# Design review: a minibinder against a Bacteroidota nuclear pore complex subunit

A methionine lay at the heart of the target site, with an acidic helical surface beside it and aromatic residues nearby. The target was a Bacteroidota protein annotated as a nuclear pore complex subunit, possibly one domain of it, and the binder was a 79-residue minibinder. All structures and binding effects here are computed predictions, not experimental findings.

Target sequence: MKELKIESTPRTPFLHFDPNTGRLEMKGRSTPDNALGFFKKLFEWLAEYKLYPNKETALHIQLEYFNTSSSKCLFDIFKTLIELNGEKSKVSVVWYYNGEDDDMKETGDDYKSMINLPFTMVNTAEE

Starting binder: QRFLMEAIERMLERLKRAVEEGEATEQRIEQMFAMLEELMRMAGEFPSSEEERRELERFKRQFEELKERLRELRRRRRQ

Folding the sequences together gives this model.
């Protein structure tokens, strides 16, 4: 199957989901007016990917900011990944945060506490 | 299933602190409400014992009480 690659806009993040490596990347800002509309392609991609996934799947999330409608979509992504995790694919999440961004760190900690997957927090702060 | 109920309980406690202490941003609090709402919805999608259903209903009541508490605190700040 083909990779999913969507370039960022001021209101939507960069997406790069590679089925051959199992690396799923989301980066930037997510404040779409219609979050469900933006994420629809991602959910359609995941539905096909689940049929023949890579043996290892890792979701890398590096969001500077996201609105609550994007948060609901992100939760549905996590739910899909929990369902995928098993014998066919070992699934994990990597949450990147700027160490000076307390809100993003705490939000990642919250998801880590509620999502039953290996969930790694990575501080990207260089200053 | 028990993981979800434990997660809901932990998240409710975090949210109670955030609302009462007032140090979290309004946006952070809104995110916490949204996450907790989704977590409770997911817990309700799975078959559960009568006791688990009652426990979830208790959590939903606490959730609604926190929403009212937040509205009350916001009214006081406007005055």

Each variant was compared with the parent sequence, meaning the best design up to that point.

1. The Q27H variant was predicted to associate more readily than the parent sequence. In binder helix 2, glutamine had rested against target Y65. Histidine kept that contact and added hydrogen bonds to Y65 and the backbone of target F66, probably securing this target loop. Q27H was carried forward.

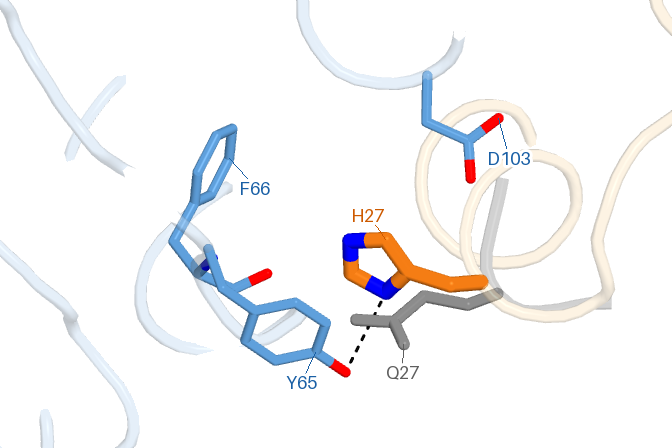
Q27H beside target Y65 and F66, with the old side chain gray, the new one orange and target residues blue. Only one of the repeated predictions is pictured each time, with dashes for its possible hydrogen bonds; the text goes by what most predictions agree on, which may be fewer bonds.

2. R28N with E45Y, both in helix 2, strongly disfavored predicted binding. Arginine's salt bridges to target E106 and D110 gave way to asparagine's hydrogen bonds to E106 and T107. Tyrosine lost the salt bridge to target K79 and found no steady partner. Either loss of charge pairing could have been responsible.

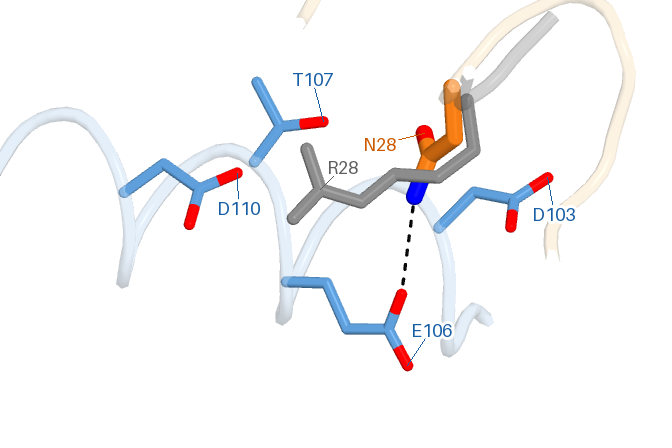
R28N near target D103, E106, T107 and D110.

3. R28Y with E38W appeared detrimental to modelled binding. Tyrosine hydrogen-bonded to target D110 but could not replace arginine's salt bridges. Tryptophan, in helix 2, touched target F75 but not K72, while binder L39 and M42 left F75 and binder M35 reached it, suggesting that the bulky ring disturbed local packing.

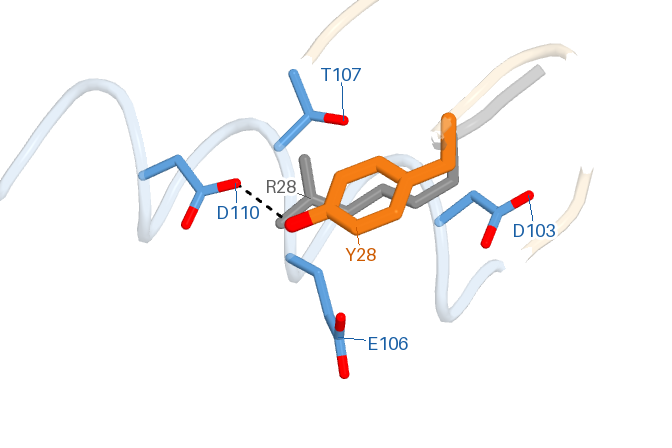
R28Y near target E106 and D110.

4. The predicted outcome of F3W with T25K was a large loss of engagement. In helix 1, tryptophan lay against target I82 and N116 instead of M114. In the binder loop, lysine replaced a hydrogen bond to target D103 with a salt bridge. Binder H27 and Q31 lost hydrogen bonds to target F66 and S71, respectively, which may have outweighed the new charge pair.

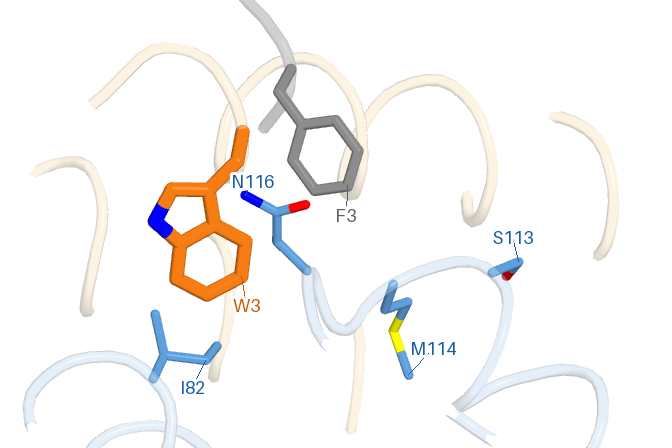
F3W near target I82, M114 and N116.

5. With Q31K and M35F, engagement was expected to be impaired. In helix 2, lysine abandoned glutamine's hydrogen bonds to target F66 and S71 for D103 and T107. Phenylalanine kept methionine's target neighbors, D110, Y111 and M114. The binder shifted, its F3 leaving target M114 and its H27 losing the hydrogen bond to Y65, so the cost may have been spread across the interface.

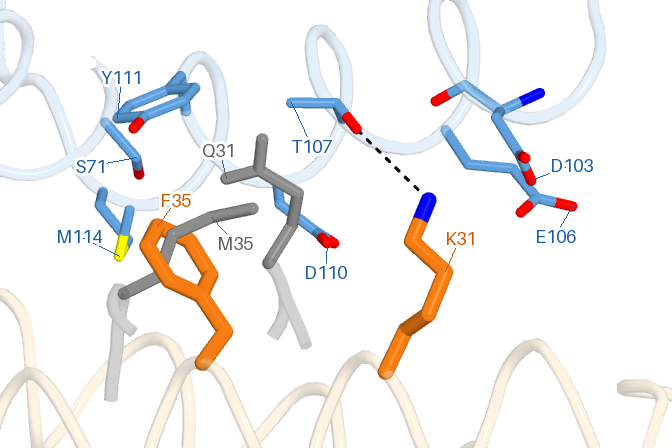
Q31K and M35F among target S71, D103, T107, Y111 and M114.

6. The variant carrying R14K and A34V was predicted to associate more readily than the parent sequence. Lysine preserved the salt bridge from helix 1 to target D110. In helix 2, valine kept alanine's contact with target T68 and also reached K72. Fuller packing was a plausible cause, though neither mutation was tested alone. Both were carried forward.

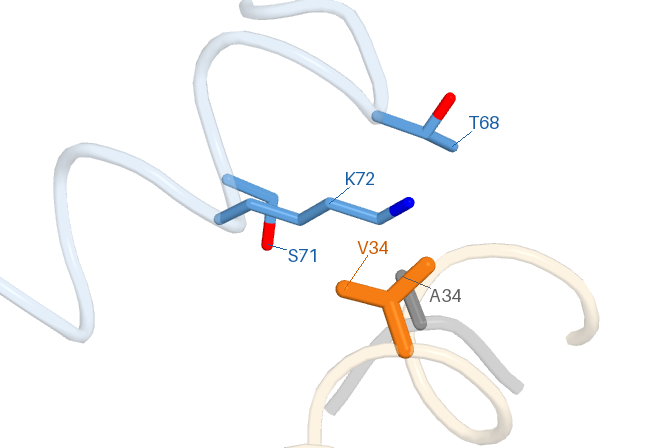
A34V beside target T68, S71 and K72.

7. F3L with R28K disfavored computed binding. Phenylalanine had covered target M114, I115 and N116, whereas leucine only grazed N116. Lysine at 28 retained the salt bridge to target D110, while binder K14 took over the one to E106. Lost aromatic packing, lysine's shorter reach, or both could explain the result.

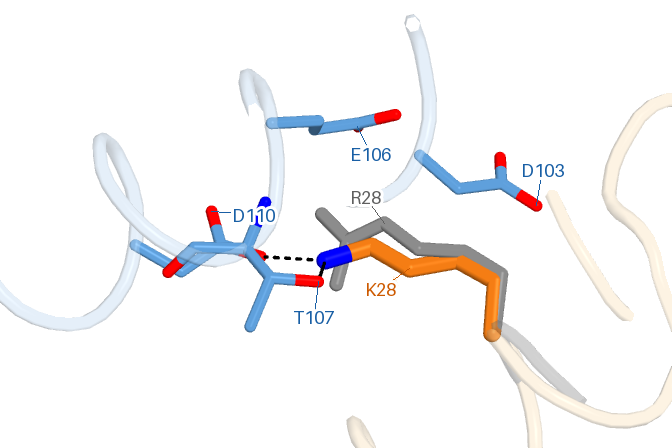
R28K near target E106, T107 and D110.

8. R28E with V34T appeared highly detrimental to predicted binding. Glutamate gave up arginine's salt bridges and brought a negative charge close to target D103, a likely source of repulsion. Threonine touched target K72 but no longer T68, and binder T25 lost its hydrogen bond to D103.

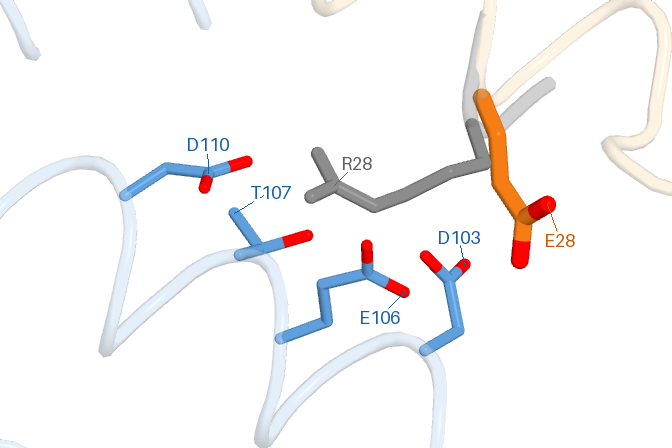
R28E near target D103, E106 and D110.

9. The computed outcome of H27I with E38V was a large loss. Isoleucine still lay against target Y65 but could not make histidine's hydrogen bonds to that loop. Valine stayed on target F75 and removed a negative charge near D76. Any relief of repulsion was apparently outweighed, consistent with the earlier benefit of histidine at 27.

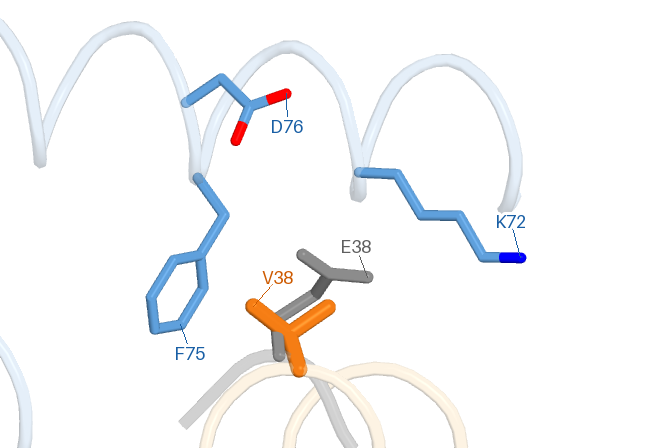
E38V near target K72, F75 and D76.

10. With R28E and Q31F, engagement was expected to be severely impaired. Glutamate again sat near acidic target D103. Phenylalanine touched target S71 but lacked glutamine's hydrogen bonds to S71 and the F66 backbone, and binder H27 also lost its bond to F66. Charge mismatch probably compounded the loss of these polar contacts.

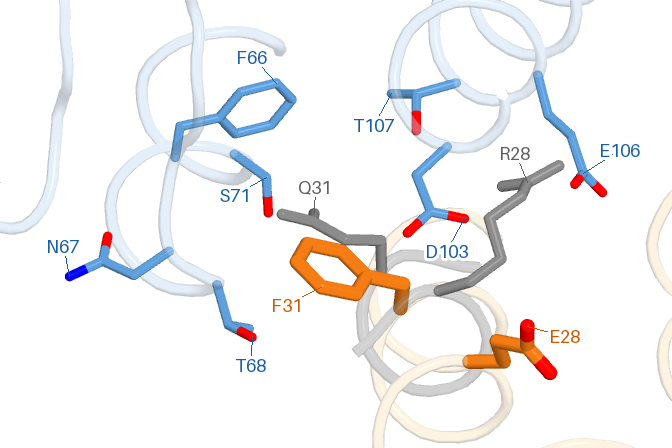
R28E and Q31F among target F66, S71, D103 and E106.

11. The variant carrying E30D and L39M was predicted to associate about as readily as the parent sequence, which was retained. In helix 2, either acid at 30 only brushed target T68, and methionine at 39 met target F75 and M114 as leucine had. Both positions seemed to tolerate conservative changes.

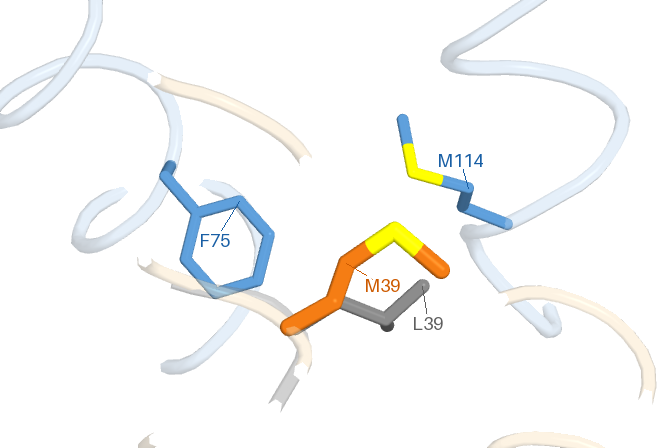
L39M beside target F75 and M114.

12. R28Q with E30Y strongly disfavored modelled binding. Glutamine hydrogen-bonded to target D103 instead of pairing with E106 and D110, while tyrosine remained at the fringe of target T68. Binder K14 gained a salt bridge to E106, which apparently did not compensate for the missing arginine.

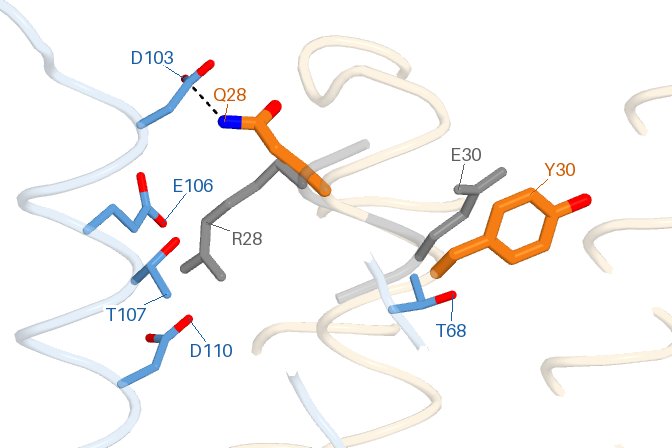
R28Q and E30Y near target T68, D103, E106 and D110.

13. M11A with R28P appeared highly detrimental to computed binding. In helix 1, methionine had covered target D110 and M114, whereas alanine scarcely reached M114. Proline touched target D103 and E106 without salt bridges and, lacking a backbone amide hydrogen, may also have strained helix 2.

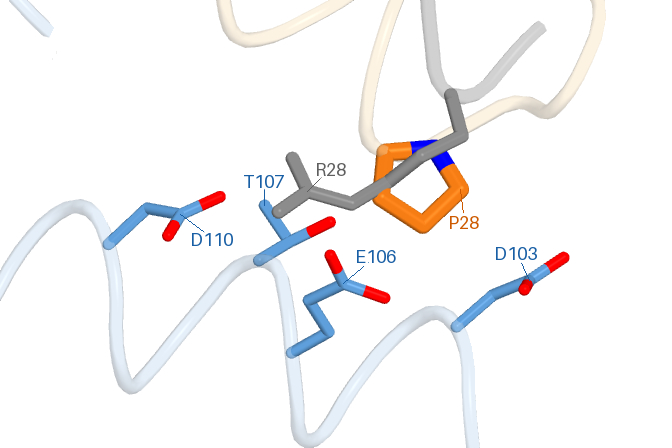
R28P near target D103, E106 and D110.

14. The predicted outcome of R28Q with Q31K was a large loss. Glutamine at 28 made only glancing contact with target D103. Lysine at 31 again turned from target F66 and S71 toward D103 and T107. Its salt bridge to D103 seemed a poor exchange for the contacts surrendered at both positions.

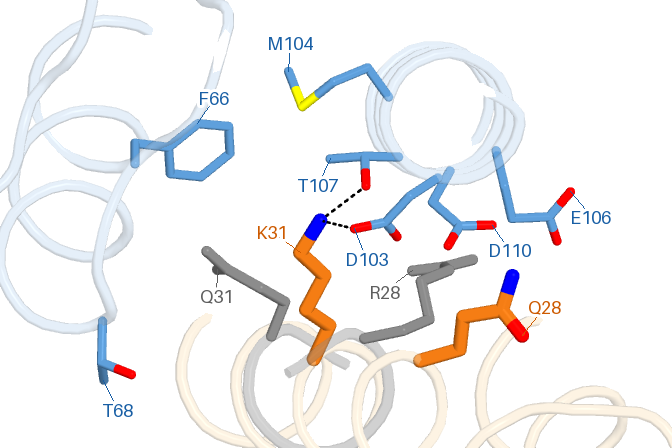
R28Q and Q31K among target F66, D103, E106, T107 and D110.

15. With K14V alone, engagement was expected to be impaired. The short, uncharged valine lost the salt bridge to target D110 and made no lasting contact, while binder A7 came away from target M114. Since arginine and lysine had both formed that bridge, the position appeared to need a long, positive side chain.

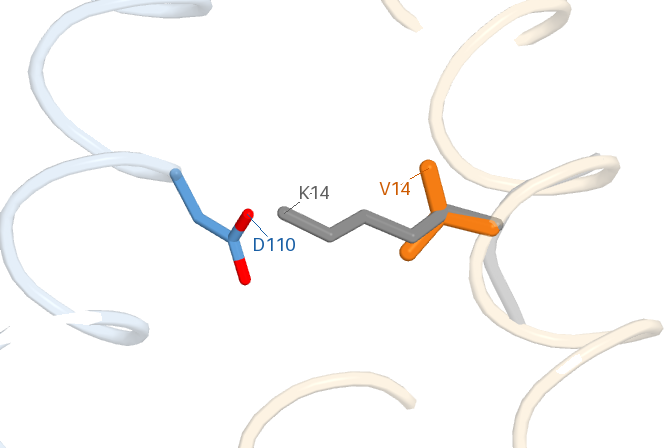
K14V near target D110.

16. The variant carrying H27K and R28T was predicted to associate far less readily than the parent sequence. Lysine kept the hydrogen bond to target Y65 but not the one to the F66 backbone, and threonine had no stable target partner. Binder T25 also lost its bond to target D103, suggesting a looser hold around the start of helix 2.

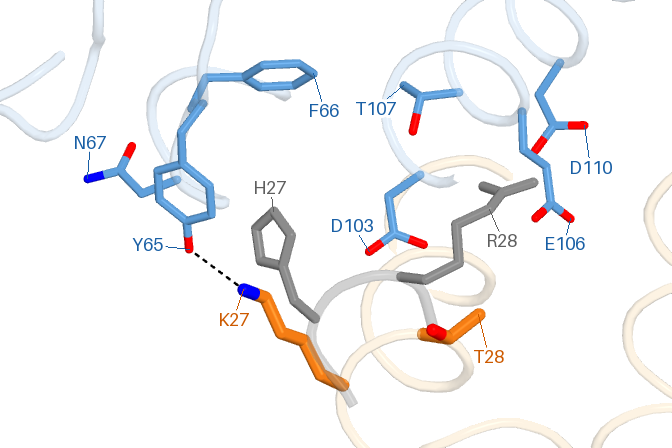
H27K and R28T among target Y65, F66, D103, E106 and D110.

17. L39A with M42E, both in helix 2, favored predicted binding. Alanine, though smaller, still contacted target F75 and M114. Glutamate gave up methionine's contact with F75 but stayed against target K79 and formed a salt bridge with it. That pairing may have supplied the gain, although the mutations were not separated. Both were carried forward.

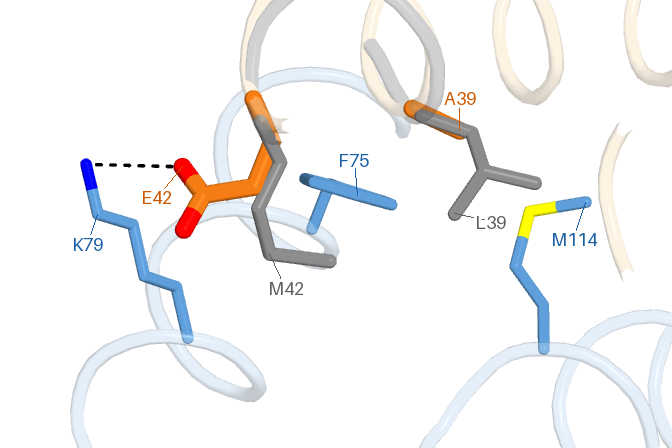
L39A and M42E beside target F75, K79 and M114.

The best design combined R14K, Q27H, A34V, L39A and M42E. It was predicted to bind far better than the starting binder, and its interface was modelled with confidence.

Final binder: QRFLMEAIERMLEKLKRAVEEGEATEHRIEQMFVMLEEAMREAGEFPSSEEERRELERFKRQFEELKERLRELRRRRRQ

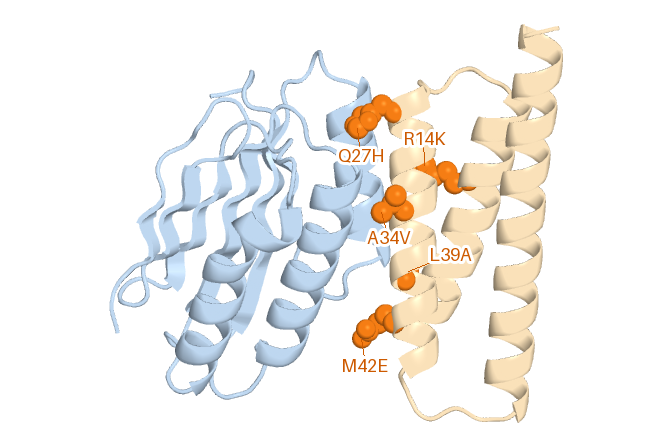
The final complex, with the target pale blue, the binder pale orange and side chains that differ from the start as orange spheres.

The predictions favored positive side chains facing target E106 and D110: arginine at binder position 28, and lysine or arginine at 14. Every variant replacing R28 fared worse, though each carried a second mutation. At the target's Y65–F66 loop and nearby S71, they favored the hydrogen bonds of binder H27 and Q31, with binder T25 bonding to target D103.

Around target M114, the preferred designs kept nonpolar cover from binder F3, A7 and M11, with binder M35 against nearby Y111. Position 39 accepted leucine, methionine or alanine. Valine at 34 against target T68 and K72, and glutamate at 42 joining binder E45 at target K79, were each favored as part of a paired change. The predictions argued against an acid at 28, valine at 14 and, less certainly because the mutations came in pairs, against replacing F3, shrinking M11 or giving up the hydrogen bonds from 27 and 31 to the target loop.